User: The target is 4-oxalocrotonate tautomerase.

Target sequence: MPYLQFDTDFEILDAAAAGFERAVAELYAEQMDADTSYTAVAIRDDLSIHLGRAEDERTVVLKADIRRGRTDERKRNLALAIMDLVAASFNVPAENQKVVFTEHDGNQMMGSDRVGEDWSETE

Starting binder: MTVKEILKLLIKMVAEDLEDEEYRQEFKEGVQEVNPKATDADLEQLLDGMAGAKKNGFSDEQILKTYKYQVEPLLGQPTDIIELYKEVNQ

Folding the sequences together gives this model.
Amino acid sequence: MPYLQFDTDFEILDAAAAGFERAVAELYAEQMDADTSYTAVAIRDDLSIHLGRAEDERTVVLKADIRRGRTDERKRNLALAIMDLVAASFNVPAENQKVVFTEHDGNQMMGSDRVGEDWSETE
Amino acid sequence: MTVKEILKLLIKMVAEDLEDEEYRQEFKEGVQEVNPKATDADLEQLLDGMAGAKKNGFSDEQILKTYKYQVEPLLGQPTDIIELYKEVNQ
């Protein structure tokens, strides 16, 4: 049930955006043991962003809204994998990226056919 | 060109030279024959992105994995590009 929002300070054309969104959803499913059909990925490109260490270079910030229940290790591994995918996709080095997780009680995240619960290894 | 021939060309370009103008033109024409909606700008951005990843030290397999989901919409169909890459390199 994640919502993964990428903010970039550079333009991403439609085909690259669509490809990246699908690549992220597949990576999330693999790393977080999740179903791609419930993963939402959004891009907001060409924004005004300041990250001090990036100076005038490209920047990507991921805001990841996820259900509570994954370990810090899983979240760290996901963040590193996504930063690597961003680097390969847009030539933005990991030091110019930031990942912020916000965890929600599972029942605060829902689709038309499902109300979530906190995640567990048996899901 | 067939979809398989287009994918083999892309794999070859990743291995040899993503900036070769003859290969790039052949690739773009091949894709546009299969999917006339694929624009020149989108195809150039794909190839430029892959070339940038190569220059930044990503492996051929990682580049193909990264860009698979951009290639599929451009061809208008799913691809077995990773399986094909492994077949060619095994």

Expert: All structures and binding outcomes here are a model's predictions, computed rather than measured.

User: In the binder's third helix, Q45 rests against target L13, and G49 grazes target A88 and N91. Is binding weaker or stronger with Q45I+G49T?

Expert: Much weaker, by prediction. The model cannot place this variant reliably, so its contacts are unknown. Both new side chains branch near the backbone, which may suit this helix poorly, but neither edit can be blamed alone.

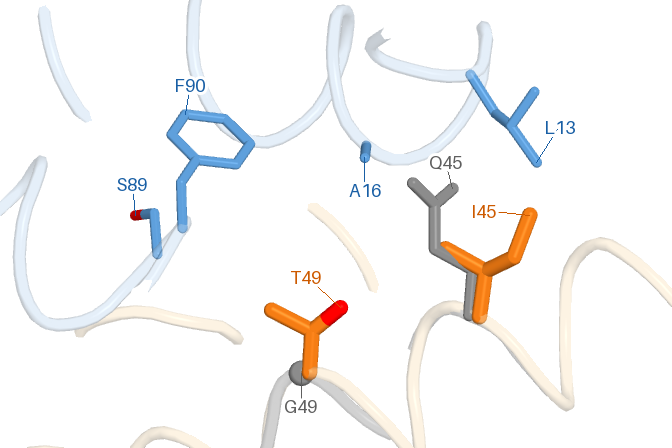
Q45I+G49T overlaid on the earlier pose near target L13, A16, S89 and F90, with old side chains gray, new ones orange and target residues blue. These views use one predicted model apiece and draw its polar contacts as dashes; only those that persist from model to model count as bonds in the text.

User: Could G49N alone, at that same glycine, weaken the interaction?

Expert: Unlikely; it should strengthen it greatly. N49 only brushes target R58, S89, F90 and N91, but hydrogen bonds appear from binder D42 to the target's D14 and A15 backbone, and from binder Q45 to its E11 backbone. Asparagine may help seat the whole helix. This becomes the best design so far.

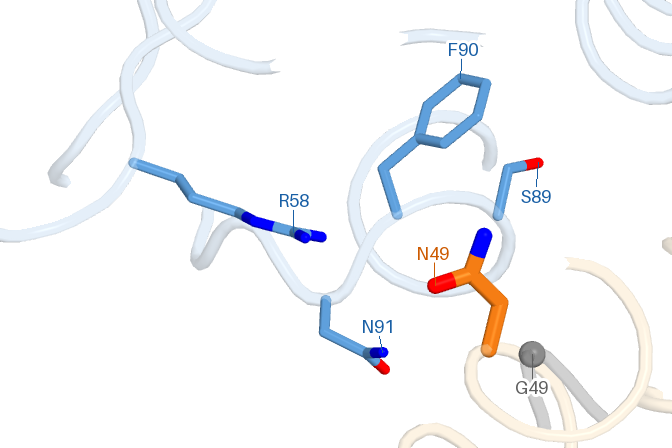
G49N beside target R58, S89, F90 and N91.

User: Binder F58, in a loop, lies against target A87 and A88. Is binding lower or higher after F58N?

Expert: Neither; it is predicted to be essentially the same. N58 hardly reaches target A88, while the backbone of binder N49 gains a hydrogen bond to target N91. The ring seems dispensable, but the edit is not kept.

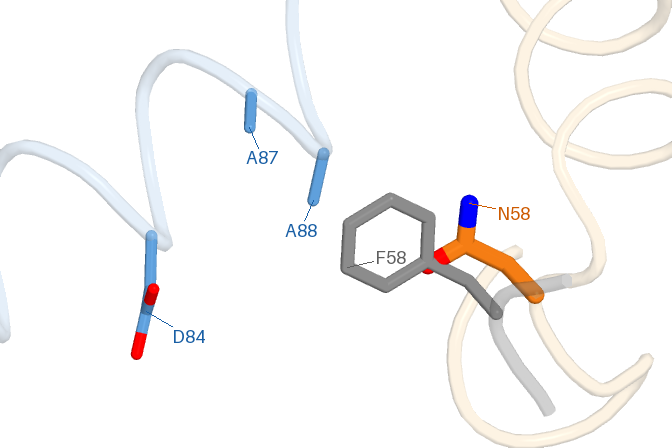
F58N near target D84, A87 and A88.

User: In the binder's fourth helix, Y69 covers target G19, R22, A23 and E26, and E72 forms a salt bridge with that arginine. Weaker or stronger with Y69L+E72R?

Expert: Much weaker, the model predicts. L69 reaches only target R22 and A23, and R72 finds no lasting partner. Reduced packing and a positive charge near the target's arginine could both contribute.

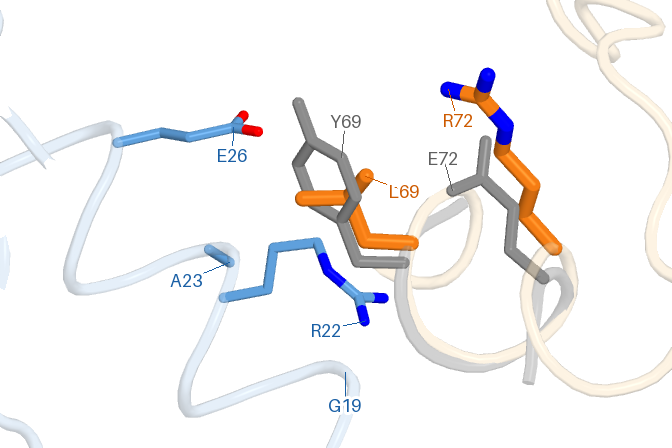
Y69L+E72R facing target G19, R22, A23 and E26.

User: Could F58M, replacing the ring on target A87 and A88, weaken the interaction?

Expert: Unlikely; it should stay similar. Methionine still meets target A88, and small contact gains and losses elsewhere may offset each other. The binder keeps F58.

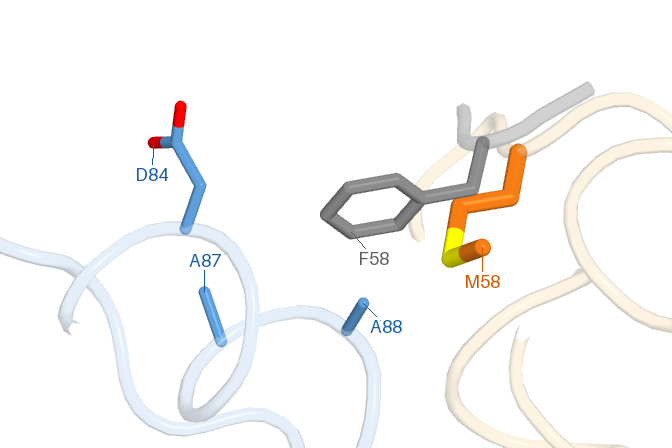
F58M near target D84, A87 and A88.

User: Binder Y67 lies on target A88 and S89 and hydrogen-bonds to their backbone, while binder Q70 contacts target A16 and G19. Is binding lower or higher after Y67S+Q70D?

Expert: Predicted binding is far lower. S67 has no stable contact, and D70 only skims target A15, A16, G19 and F20. These side chains may be too short and polar to pack here, though their effects cannot be separated.

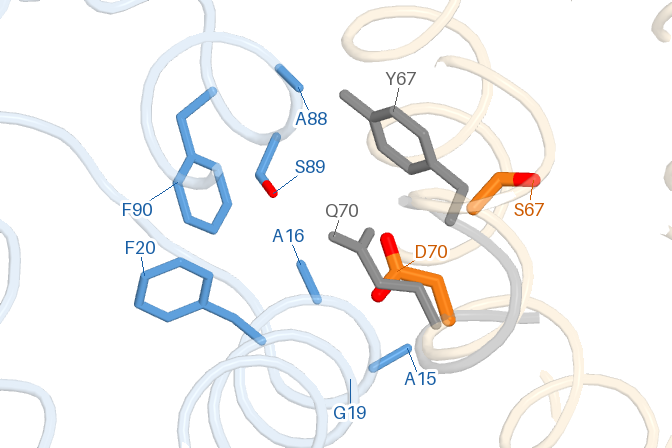
Y67S+Q70D with target A15, A16, G19, F20, A88 and S89.

User: A41, in the binder's third helix, just reaches target L13. Weaker or stronger with A41E?

Expert: Neither, in the model. Glutamate touches target L13 just as lightly, suggesting a peripheral position. The edit is left out.

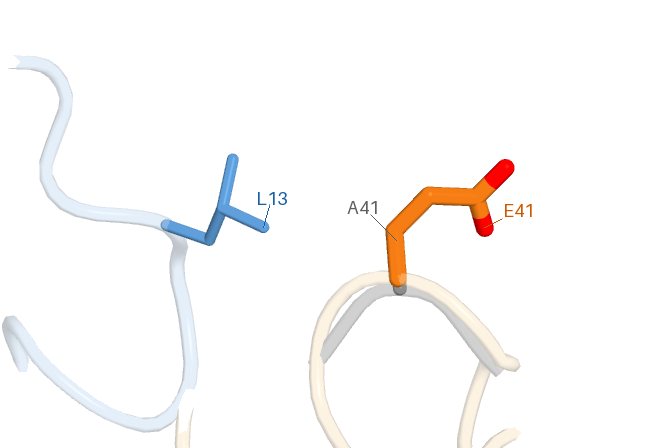
A41E beside target L13.

User: Could F58K+E72D weaken the interaction, given that the old residues meet target A87 and A88 and pair with target R22, respectively?

Expert: Yes, it likely weakens it greatly. K58 still contacts target A88, but D72 loses the salt bridge. Aspartate may have the charge without the reach, although the lysine could share responsibility.

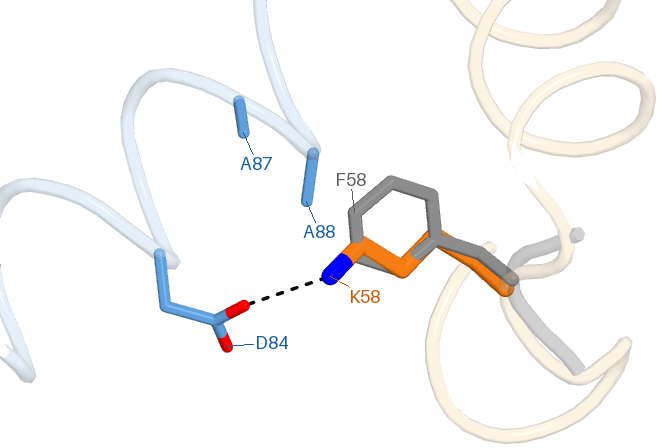
The F58K edit near target D84, A87 and A88.

User: Is binding lower or higher after Y69K, which replaces the ring spanning target G19, R22, A23 and E26?

Expert: It is expected to be much lower. No dependable binding arrangement emerges, so contacts cannot explain it. Plausibly, lysine lacks the broad packing face and is repelled by target R22.

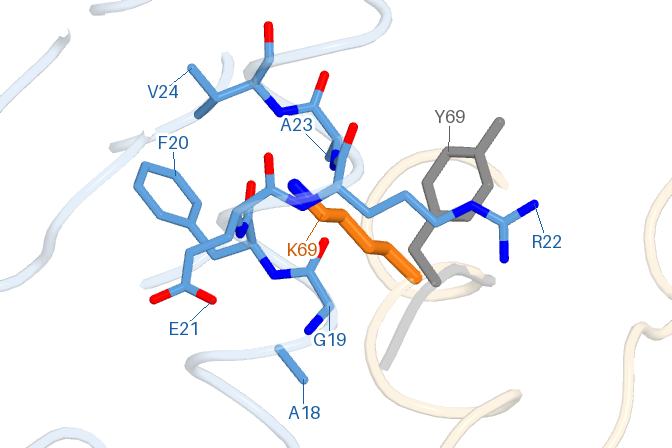
Y69K overlaid on the earlier pose near target G19, R22 and A23.

User: Binder D42 touches target A15 and hydrogen-bonds to the backbone of target D14 and A15. Weaker or stronger with D42Y?

Expert: Much weaker, as modelled. Y42 lies on target A15 and A16 without those bonds. Binder Q45 also loses its backbone partners, and binder E72 its salt bridge. Aspartate probably caps the start of the target helix, where exposed backbone amides favor a small, negative acceptor.

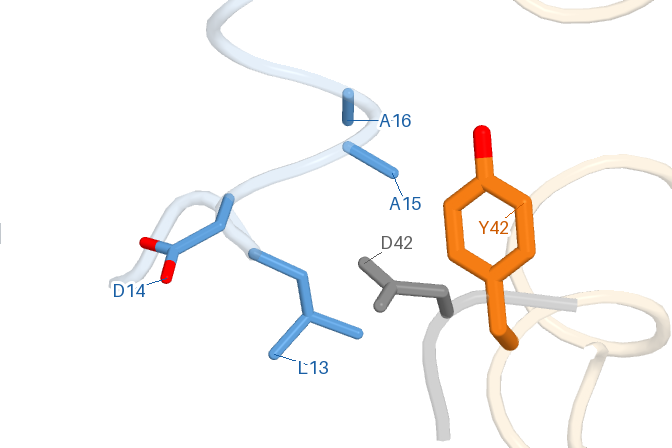
D42Y beside target L13, D14, A15 and A16.

User: Binder Q70 sits against target A16 and G19. Could Q70E weaken the interaction?

Expert: Unlikely; little change is expected. E70 shifts onto target A15 and A16, and binder D42 loses its bond to target D14. Glutamate's similar shape may preserve enough packing. The edit is not carried forward.

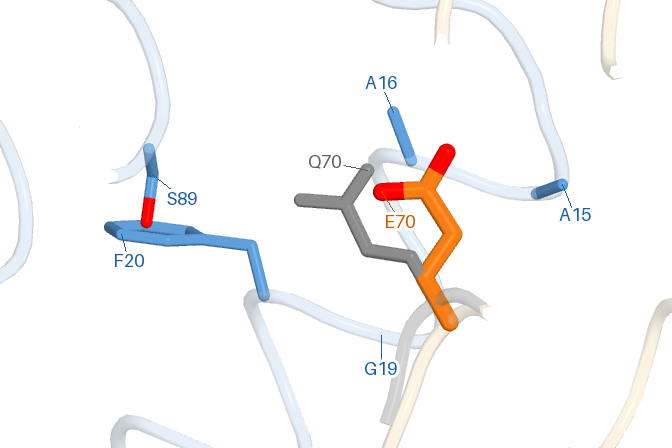
Q70E near target A15, A16 and G19.

User: P73, in the binder's fourth helix, lightly touches target A15 and A18. Is binding lower or higher after P73E?

Expert: Far higher, by prediction. E73 settles against both alanines and forms a salt bridge with target R22. That pairing probably helps, and removing proline may also steady the helix. P73E joins G49N in the best design so far.

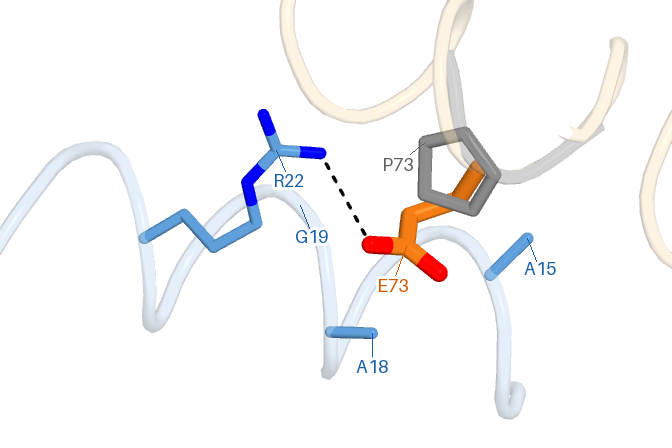
P73E facing target A15, A18, G19 and R22.

User: Weaker or stronger with F58D, where the binder's ring meets target A87 and A88?

Expert: Weaker, the model suggests. D58 only grazes target A88, and binder Y67 stops packing against it. Since the similarly sized asparagine is tolerated, negative charge near target D84 may be the problem.

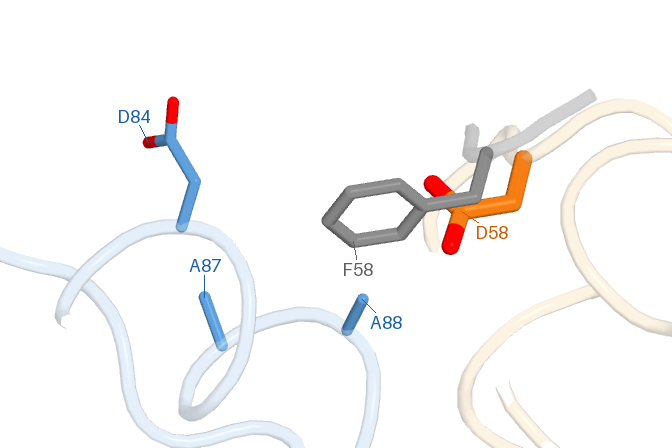
F58D near target D84, A87 and A88.

User: Binder Y67 bonds to the backbone of target A88 and S89, and binder Q70 meets target A16 and G19. Could Y67H+Q70T weaken the interaction?

Expert: Unlikely; it should strengthen it. H67 retains the hydrogen bond to target A88 and the packing against target S89, while T70 rests on target A15 and A16. These compact residues may fit more comfortably, but the contacts do not clearly explain the gain or show which edit supplies it. Both enter the best design so far.

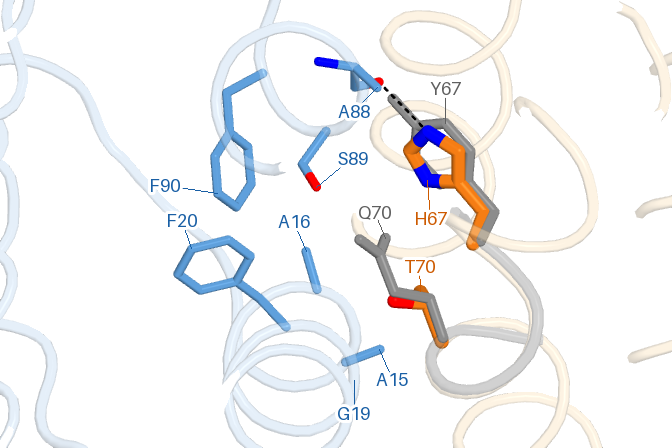
Y67H+Q70T with target A15, A16, G19, A88 and S89.

User: Binder Q45 leans on target L13 and hydrogen-bonds to the backbone of target E11 and L13. Is binding lower or higher after Q45Y?

Expert: Neither; computed binding is about the same. Y45 keeps the bond to target E11 and spreads over target I12, L13 and A16. The added packing may balance lost hydrogen bonds, including binder D42's to target D14. Q45 stays.

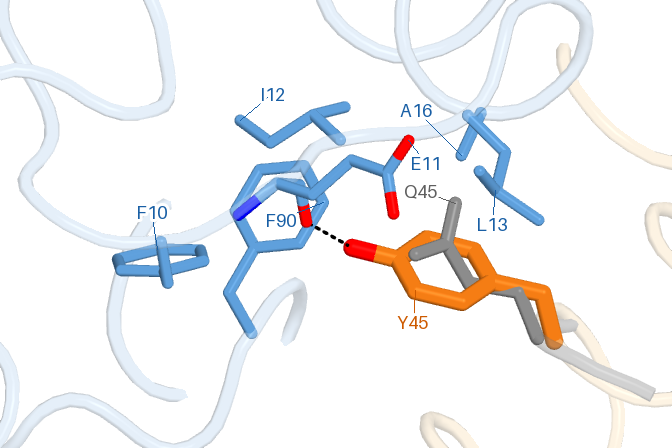
Q45Y beside target E11, I12, L13 and A16.

User: In the binder's fourth helix, T66 contacts target A88 and S89, and L74 contacts target A15. Weaker or stronger with T66Y+L74Y?

Expert: Much weaker, in the prediction. Y66 meets target L85 and A88, and Y74 still meets target A15, but binder D42 loses its hold on target D14 and A15. Either ring, or both, may crowd that anchor out of place.

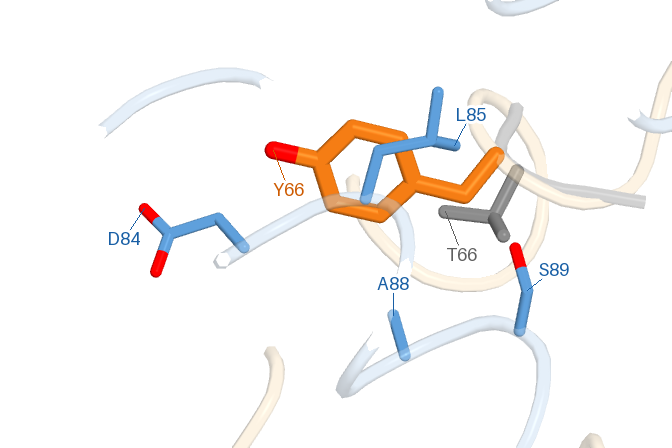
The T66Y edit near target D84, L85, A88 and S89.

User: Binder G52, in the third helix, brushes target N91, and binder F58 lies on target A87 and A88. Could G52Q+F58Y weaken the interaction?

Expert: Unlikely; it should remain comparable. Q52 rests against target N91 and Y58 against target A88, but binder A53 and H67 lose their hydrogen bonds to those respective residues. The changes may cancel, and neither edit is kept.

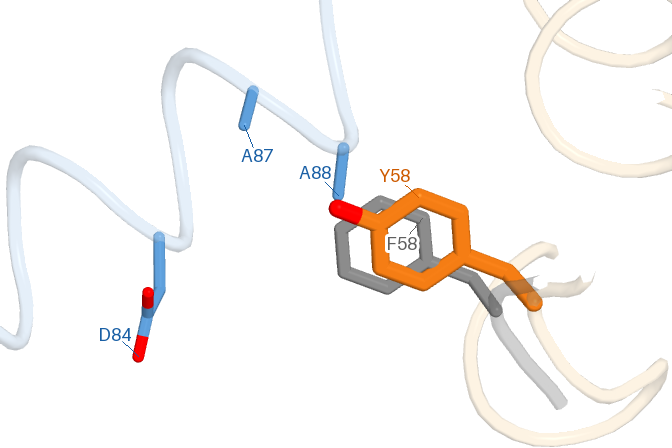
The F58Y edit near target D84, A87 and A88.

User: A53, also in the binder's third helix, hydrogen-bonds through its backbone to target N91. Is binding lower or higher after A53L?

Expert: Predicted binding is lower. L53 keeps that bond and presses against target A88 and N91, while binder F58 loses contact with target A87. Leucine may be too bulky for this space, so A53 stays.

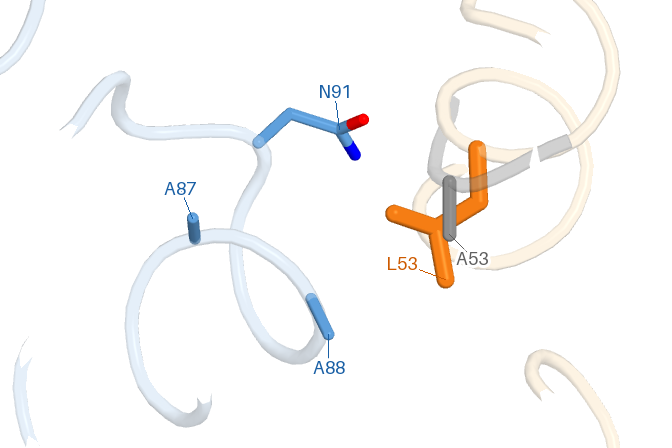
A53L beside target A87, A88 and N91.

User: Which design is best overall?

Expert: The one with G49N+Y67H+Q70T+P73E, predicted to bind far more strongly than the start, with a confidently modelled interface.

Its sequence: MTVKEILKLLIKMVAEDLEDEEYRQEFKEGVQEVNPKATDADLEQLLDNMAGAKKNGFSDEQILKTHKYTVEELLGQPTDIIELYKEVNQ

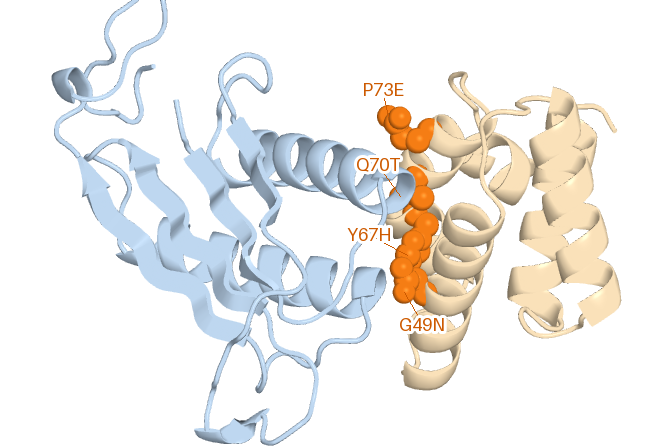
The whole final complex, target pale blue and binder pale orange, with side chains that differ from the start as orange spheres.

User: What does this target want from a binder?

Expert: The predictions favor a binder that hydrogen-bonds to exposed target backbone and fits closely over an alanine-rich surface. On the binder's third helix, that means aspartate at 42 for target D14 and A15, glutamine or tyrosine at 45 for the neighboring target loop, asparagine at 49, and a small residue at 53. Binder N56 also bonds to target N91, though no variant tests it.

On the binder's fourth helix, they favor tyrosine at 69 across target G19, R22, A23 and E26, and glutamates at 72 and 73 reaching target R22. Histidine at 67 and threonine at 70 are favored as a pair. Binder positions 41 and 58 are more forgiving.

The predictions argue against tyrosine at 42, leucine at 53, aspartate at 58 and lysine at 69. From paired edits only, they also disfavor isoleucine at 45 with threonine at 49, serine at 67 with aspartate at 70, tyrosines at 66 and 74, and shortening E72 or reversing its charge.